Mutations in a minibinder designed against a bacterial SMI1/KNR4 family protein

The starting design was a 64-residue helical minibinder that sat against a bacterial SMI1/KNR4 family protein using its first two helices and the loop between them. All structures and binding outcomes were computed, and none was measured.

Target sequence: MDFETFRKAIKKEKTEKPILFELEHDDIPTMKDVIAFHKQYQILLPEKYIQVLLNFGGGYFGYANIYSIDKDSYFFIFNHNPVKVENLLFIADNGCGDYYALRVDNNKCSDKIVFYEHESNTVQDTDFSDILEYLVKVGLHQQ

Starting design: VTEEEREELIYDIRIVLRRLKRGKDRLSPEKVAKIFEKLKRAAKEYGLDDEMIEEIDRVEKKFQ

Here is the predicted structure of the unmutated complex.
């Protein structure tokens, strides 16, 4: 999904379901904040994740959430790693102990979303090829 | 307003109430008050029953 298609879907849904967008979210980071995060934590977020943070911030997003890079935030991405799974970065949760994640290889995150299920302790592929698809399908309940 | 639309609003209100409770120690009282006002307005506009209104009020009292 491209970012402009995503932006239009968000604008439409905010009009139709405004109470879901009265949600707690972080302030909008700057590109300087993103660069500092990548340097400090030695990890490169996907471009589409960066675009979401720079335009909307982290936090609640419709029916979903997305973690943020603000270390002082409740939504800080490293505050939500209850289990260490090798080469995964947890980026969101379902509120029931399960997590959405990105695979990490040589400090670079994949675009494709995987799902960690805590009851089975398994990592499963998802149909979400990127974060924008995750936020539209889970956050906005759209196909 | 259909019954399906009322049930969807009830579902959404309960999500917002859970998120408010999780954020009790982080959210400003002013922001909390505005959100509760919007929830009650939406509930009344959709004709939700007194049980839903009472649920919203019970959660709001925890922030006072």
């Amino acid at each position: 999904m491209d970012f402009e298609t995503f932006r239009k879907a968000i604008k439409k849904e905010k009009t139709e379901k405004p109470i879901l967008f009265e949600l707690e979210h972080d302030d909008i980071p700057t590109m300087k904040d993103v660069i500092a995060f990548h340097k400090q934590y030695q990890i490169l977020l996907p471009e589409k994740y960066i675009q979401v943070l720079l335009n909307f911030g982290g936090g609640y997003f419709g029916y979903a959430n997305i973690y943020s890079i603000d270390k002082d935030s409740y939504f800080f991405i490293f505050n939500h790693n209850p289990v260490k799974v090798e080469n995964l970065l947890f980026i969101a949760d379902n509120g029931c102990g399960d997590y959405y994640a990105l695979r990490v290889d040589n400090n670079k995150c994949s675009d494709k979303i995987v799902f960690y299920e805590h009851e089975s302790n398994t990592v499963q592929d998802t149909d979400f090829s990127d974060i924008l698809e995750y936020l539209v399908k889970v956050g906005l309940h759209q196909q | 307003v259909t019954e399906e639309e009322r049930e969807e609003l009830i579902y959404d209100i309960r999500i917002v109430l859970r998120r408010l409770k999780r954020g009790k120690d982080r959210l400003s009282p002013e922001k909390v008050a505005k959100i509760f006002e919007k929830l009650k307005r939406a509930a009344k506009e959709y004709g939700l029953d007194d049980e839903m209104i009472e649920e919203i009020d019970r959660v709001e009292k925890k922030f006072q």

Residues belong to the binder unless assigned to the target. On helix 1, Glu8 formed a salt bridge with target Lys17, while Tyr11, Asp12 and Ile15 gathered around target Tyr63 and Arg19 hydrogen-bonded to the nearby target backbone. Arg26 in the loop paired with target Glu24. On helix 2, Lys38 paired with target Glu22 and Leu39 rested on target Ile19.

In design 1, p.Ile13Thr/p.Arg26Met/p.Lys31Phe compromised predicted affinity. Met26 stayed against target Tyr74 but could not keep the salt bridge to target Glu24. Phe31 gained contact with target Leu23, and Thr13 remained peripheral. The lost charge pair may have outweighed the new packing.

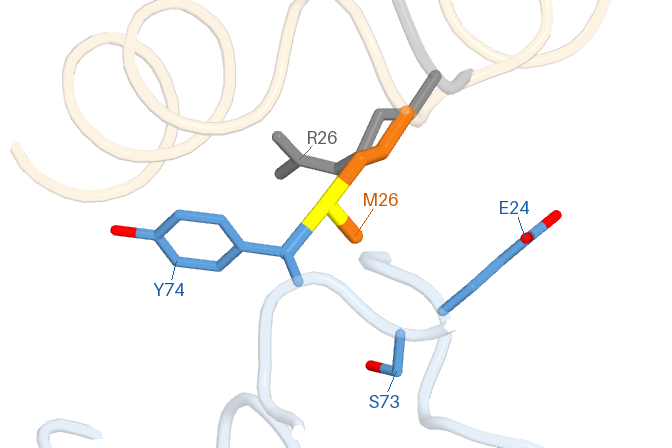
Mutation p.Arg26Met near target Glu24 and Tyr74, with the old side chain gray, the new one orange and target residues blue. Throughout, dashed lines are the polar contacts of just the one model drawn; the text goes by what most predictions agree on, which may be fewer bonds.

Per the model, p.Arg26His/p.Lys31Ile/p.Ile35Val/p.Arg41Glu in design 2 probably did not alter affinity. Salt bridges to target Glu22 and Glu24 disappeared, perhaps offset by Ile31 and Val35 settling against target residues 22 to 24. Position 41 lay outside the interface.

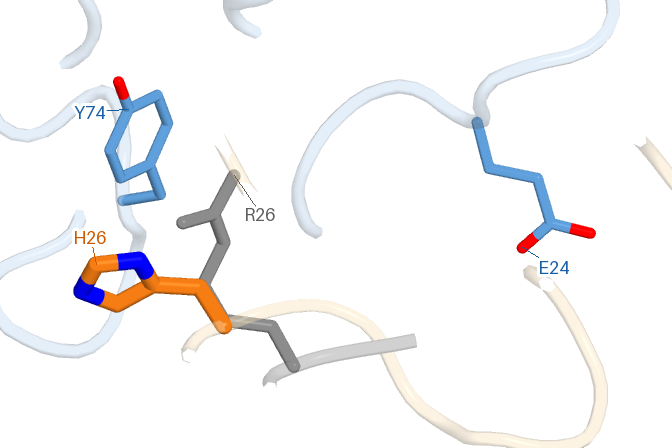
Mutation p.Arg26His beside target Glu24 and Tyr74.

With p.Lys31Met alone, in design 3, binding was expected to stay level with the running best. Lys31 had only grazed target Glu24, and methionine found no steady partner.

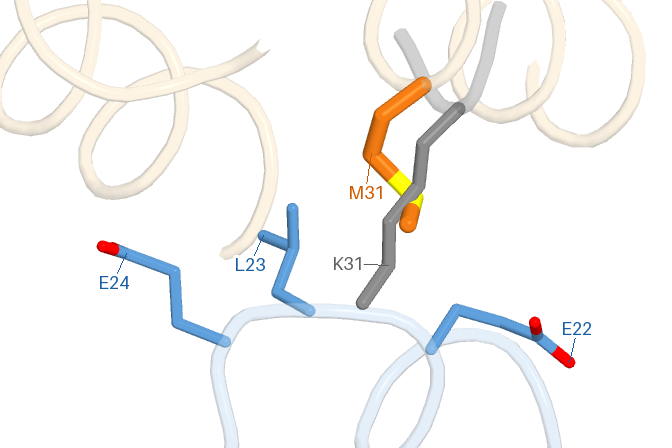
Mutation p.Lys31Met with target Glu22, Leu23 and Glu24.

As far as predicted binding went, p.Lys38Ala in design 4 was neutral. Alanine removed the salt bridge to target Glu22, suggesting that this pair contributed little. The starting design remained the running best.

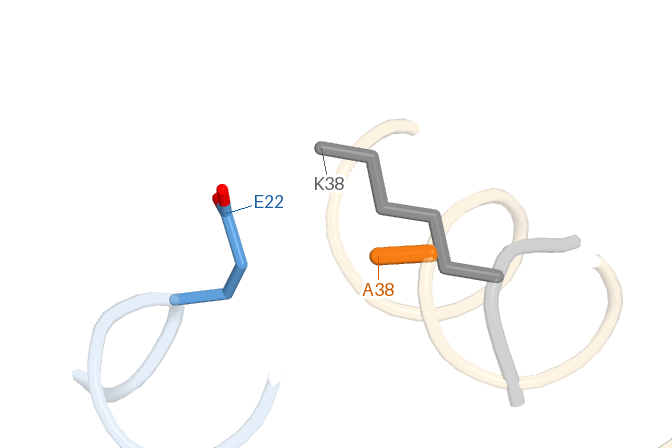
Mutation p.Lys38Ala beside target Glu22.

In design 5, p.Arg26Ala/p.Leu27Glu/p.Lys38Arg/p.Leu39Asn severely compromised modelled affinity. The binder could not be placed reliably. Judging from the earlier contacts, Glu27 may have repelled target Glu24, while Asn39 may have deprived target Ile19 of a nonpolar partner.

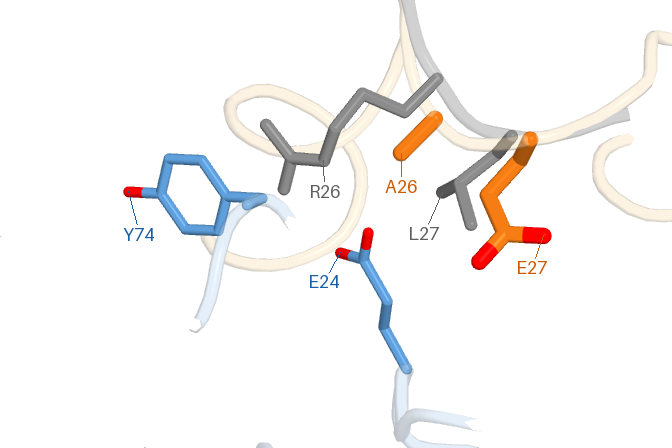
Mutations p.Arg26Ala/p.Leu27Glu laid onto the earlier pose, with target Glu24 and Tyr74.

Per the model, p.Lys31Met/p.Lys34Arg/p.Ile35Val/p.Lys38Ala in design 6 probably boosted affinity, making it the running best. Met31 and Val35 gained nonpolar contact with target Leu23, and Arg34 took over from Lys38 in pairing with target Glu22. The mutations at 31 and 38 had each been neutral alone, so the gain likely involved Arg34, Val35 or the combination.

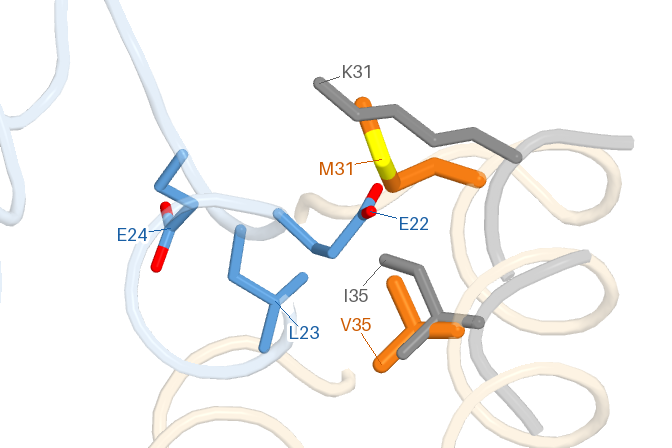
Mutations p.Lys31Met/p.Ile35Val with target Glu22, Leu23 and Glu24.

With p.Leu9Tyr/p.Leu20Met/p.Arg26His/p.Ala38Lys, in design 7, binding was expected to decrease. Lys38 regained its salt bridge, Met20 stayed on target Leu23 and Tyr9 made no steady contact. However, His26 gave up the pairing with target Glu24 and Val35 left target Leu23, losses that may have tipped the balance.

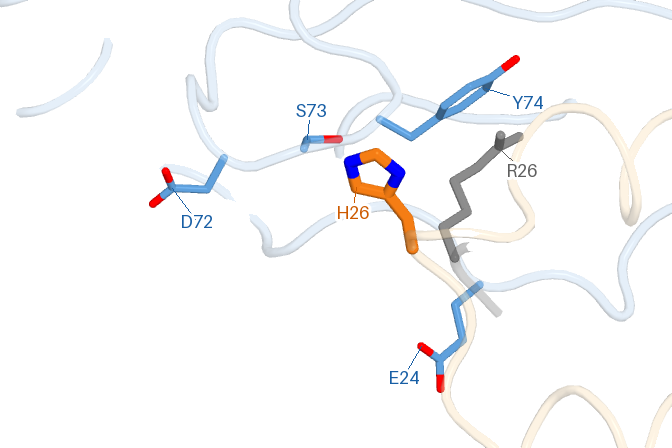
Mutation p.Arg26His among target Glu24, Asp72, Ser73 and Tyr74.

For predicted binding, p.Arg19Gln in design 8 was beneficial, and it was carried forward. Arginine had hydrogen-bonded to the backbone of target Leu20 and Gly62. Glutamine bonded to that of target Gly62 and Ala64 and touched target Leu23. The shorter, neutral amide may have fitted this site better. Elsewhere, Asp12 paired with target Lys17 and Arg22 with target Asp93, while Arg26 lost its salt bridge.

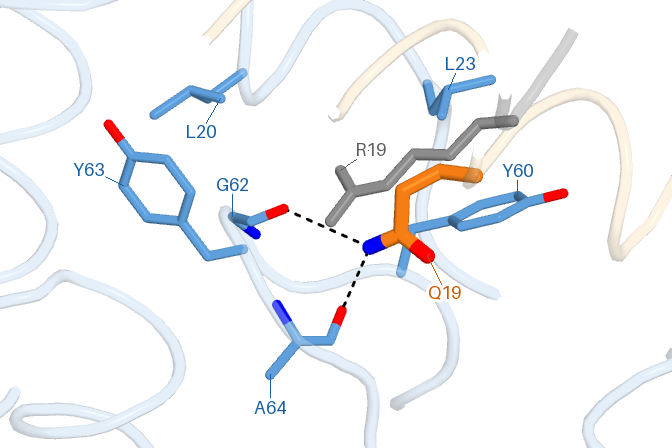
Mutation p.Arg19Gln among target Leu20, Leu23, Tyr60, Gly62 and Ala64.

In design 9, p.Arg22Thr/p.Gly23Leu/p.Met31Lys/p.Ala42Leu compromised computed affinity. Binder Leu23 reached target Tyr60, Tyr74 and Phe75, Leu42 met target Ile19, and Lys31 bonded to the backbone of target Glu22. These gains apparently did not cover the losses, which included Arg22's salt bridge to target Asp93.

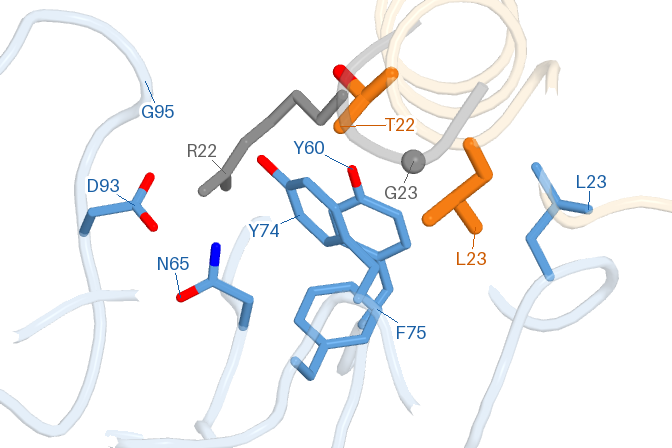
Mutations p.Arg22Thr/p.Gly23Leu with target Tyr60, Tyr74, Phe75 and Asp93.

Per the model, p.Leu20Met/p.Gly23Leu/p.Arg26His in design 10 probably boosted affinity greatly, and it became the running best. Where glycine had offered a backbone hydrogen bond, leucine nestled among target Leu23, Tyr60, Tyr74 and Phe75, this time with Arg22 retained. Met20 stayed on target Leu23 and His26 on target Tyr74. Filling this largely aromatic patch was a plausible cause, but no mutation was isolated, and each had appeared in a less favored design.

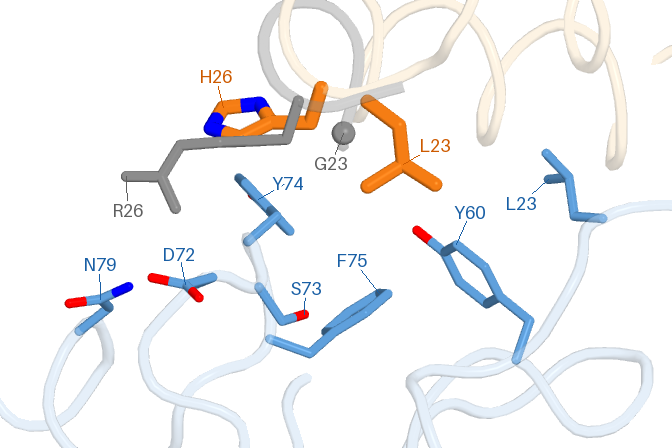
Mutations p.Gly23Leu/p.Arg26His with target Leu23, Tyr60, Tyr74 and Phe75.

With p.Glu8Ile/p.Asp12Glu/p.Val16Ala, in design 11, binding was expected to fall sharply. No dependable complex emerged. Ile8 could not pair with target Lys17, Ala16 offered less surface to target Ile19 and Leu20, and Glu12 may have been too long to reproduce aspartate's hydrogen bond to target Tyr63.

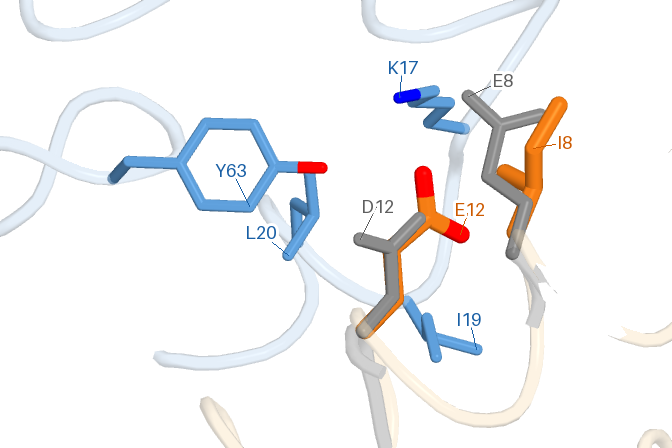
Mutations p.Glu8Ile/p.Asp12Glu laid onto the earlier pose, with target Lys17, Ile19, Leu20 and Tyr63.

As far as modelled binding went, p.Asp12Met/p.Met20Val/p.Arg34Asn/p.Val35Trp in design 12 was highly detrimental. Its placement was uncertain. The mutations removed the charges that had paired with target Lys17, Glu22 and Glu24, and tryptophan may have been too bulky for valine's place against target Leu23.

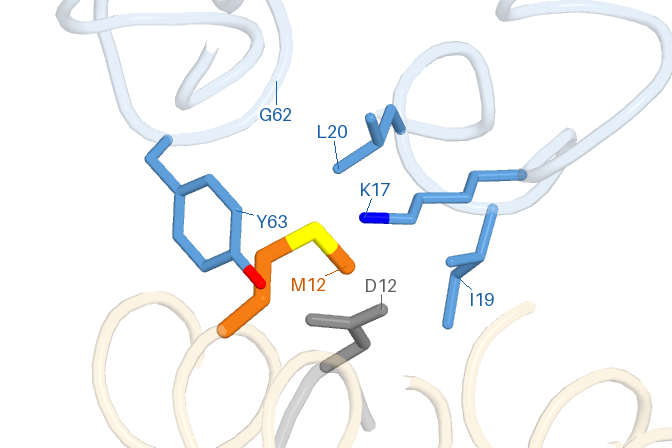
Mutation p.Asp12Met with target Lys17, Ile19, Leu20 and Tyr63.

In design 13, p.Glu8Trp/p.Leu9Glu/p.Arg22Tyr greatly compromised predicted affinity. Trp8 and Tyr22 only brushed the target, whereas their predecessors had formed salt bridges with target Lys17 and Asp93. Position 9 stayed marginal. Aromatic bulk appeared to be a poor substitute for complementary charge.

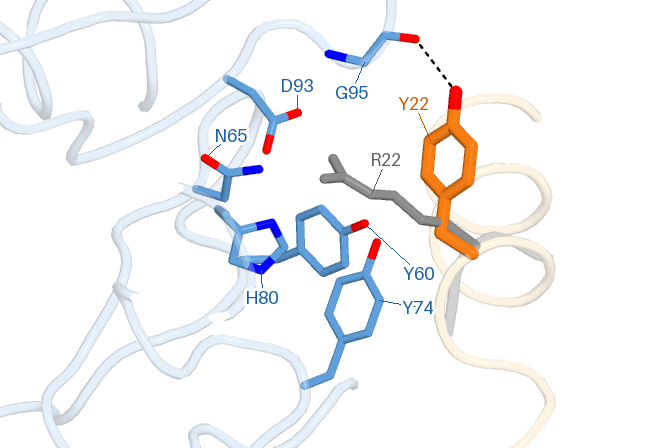
Mutation p.Arg22Tyr with target Tyr60, Tyr74, Asp93 and Gly95.

Per the model, p.Asp12Glu/p.Arg22Tyr/p.Val35Ala in design 14 probably lowered affinity by a wide margin. The new contacts could not be established, but tyrosine lacked the charge to pair with target Asp93, and alanine offered less to target Leu23. Lengthening Asp12 may again have contributed.

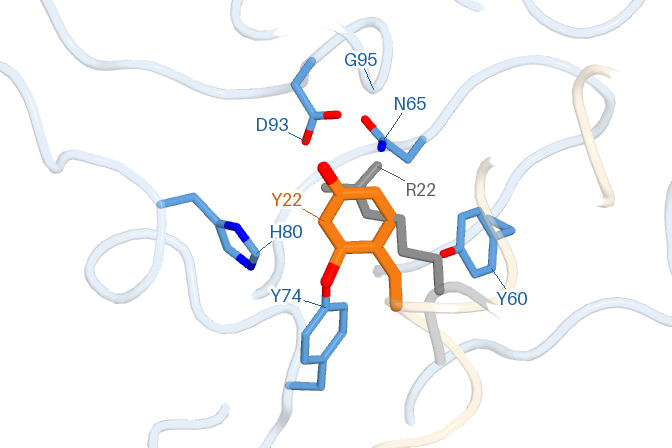
Mutation p.Arg22Tyr among target Asn65, Tyr74, His80 and Asp93.

With p.Glu4Ala/p.Met31Glu/p.Asp57Glu/p.Lys62Glu, in design 15, binding was expected to stay level, and the running best was kept. Only position 31 touched the target. Glu31 left target Leu23 and approached the like charge of target Glu24, but a hydrogen bond to that residue's backbone perhaps compensated.

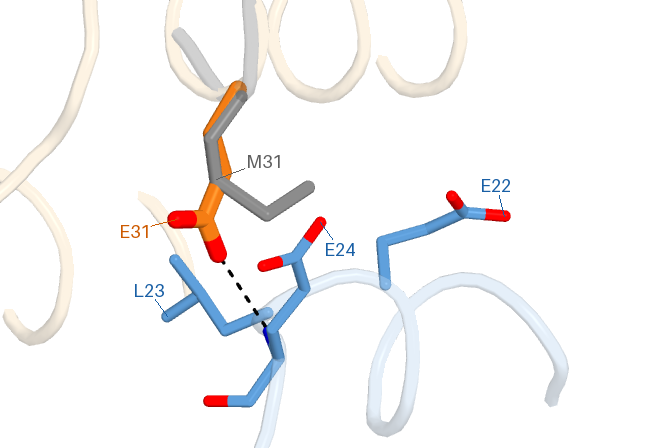
Mutation p.Met31Glu beside target Glu22, Leu23 and Glu24.

For computed binding, p.Leu27Tyr/p.Val35Ile/p.Leu39Tyr in design 16 was strongly detrimental. All three mutations enlarged side chains that had rested on target Leu23 or Ile19. Crowding was a possible cause, though there was no trustworthy pose to confirm it.

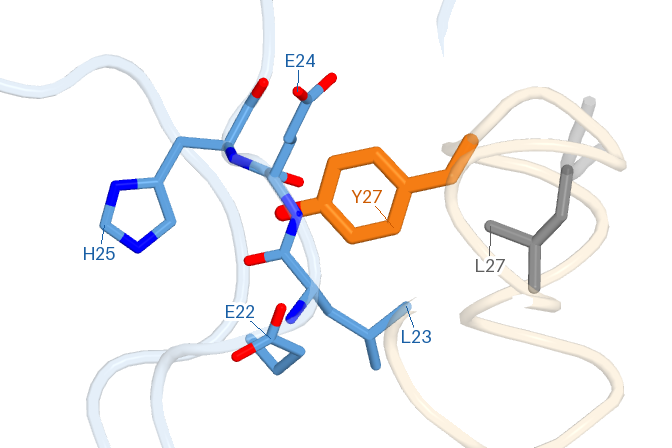
Mutation p.Leu27Tyr laid onto the earlier pose, with target Glu22, Leu23, Glu24 and His25.

In design 17, p.Tyr11Asp/p.Ile15Ser/p.Arg22Lys/p.Val35Ser severely compromised predicted affinity and left the binding mode unresolved. Small polar residues replaced those covering target Tyr63 and Leu23, presumably weakening hydrophobic packing. Lys22 kept its positive charge, and its own effect could not be separated.

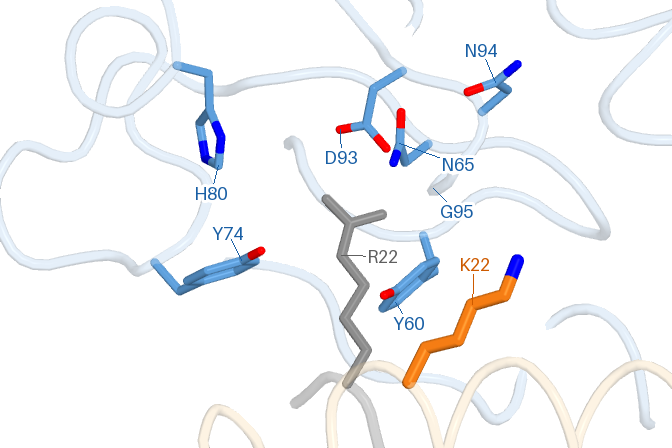
Mutation p.Arg22Lys with target Tyr60, Tyr74 and Asp93.

Per the model, p.Ile15Phe in design 18 probably lowered affinity. The ring kept contact with target Tyr63 and added target Tyr60, but Val16 left target Ile19, Gln19 lost its bond to target Gly62, and Arg34 parted from target Glu22. The larger side chain seemed to disturb the surrounding fit.

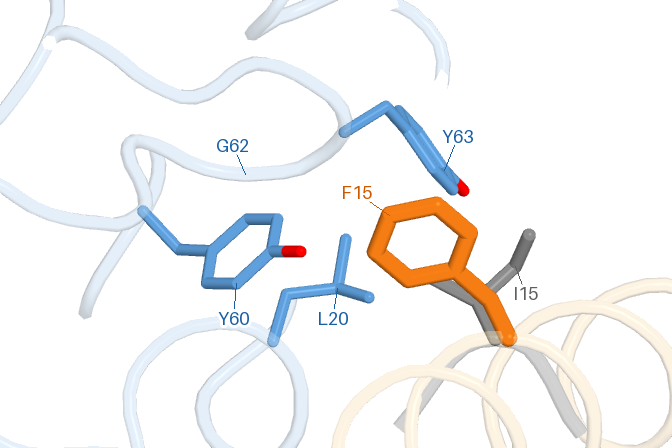
Mutation p.Ile15Phe among target Leu20, Tyr60, Gly62 and Tyr63.

Design 10 was the overall best and was predicted to bind far better than the start. It carried p.Arg19Gln/p.Leu20Met/p.Gly23Leu/p.Arg26His/p.Lys31Met/p.Lys34Arg/p.Ile35Val/p.Lys38Ala.

Final design: VTEEEREELIYDIRIVLRQMKRLKDHLSPEMVARVFEALKRAAKEYGLDDEMIEEIDRVEKKFQ

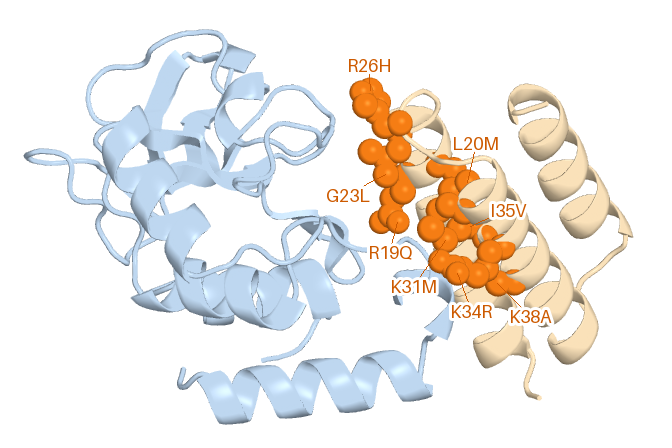
The final complex, with the target pale blue, the binder pale orange and side chains that differ from the start as orange spheres.

The predictions favored a closely fitted nonpolar center flanked by complementary charges. In the center, Tyr11 and Ile15 covered target Tyr63, binder Leu23 filled the patch at target Tyr60, Tyr74 and Phe75, and Val16, Met20, Leu27, Val35 and Leu39 covered target Ile19, Leu20 and Leu23. Neutral glutamine was preferred to arginine at position 19, against the target backbone. On the flanks, acidic Glu8 and Asp12 faced target Lys17, basic Arg22 faced target Asp93, and Arg34 faced target Glu22 and Glu24. Positions 31 and 38 were more tolerant. The predictions disfavored phenylalanine at 15 and, on evidence from combined mutations only, replacing Asp12, removing the charges at 8 and 22, or putting polar or bulky aromatic side chains at 27, 35 and 39.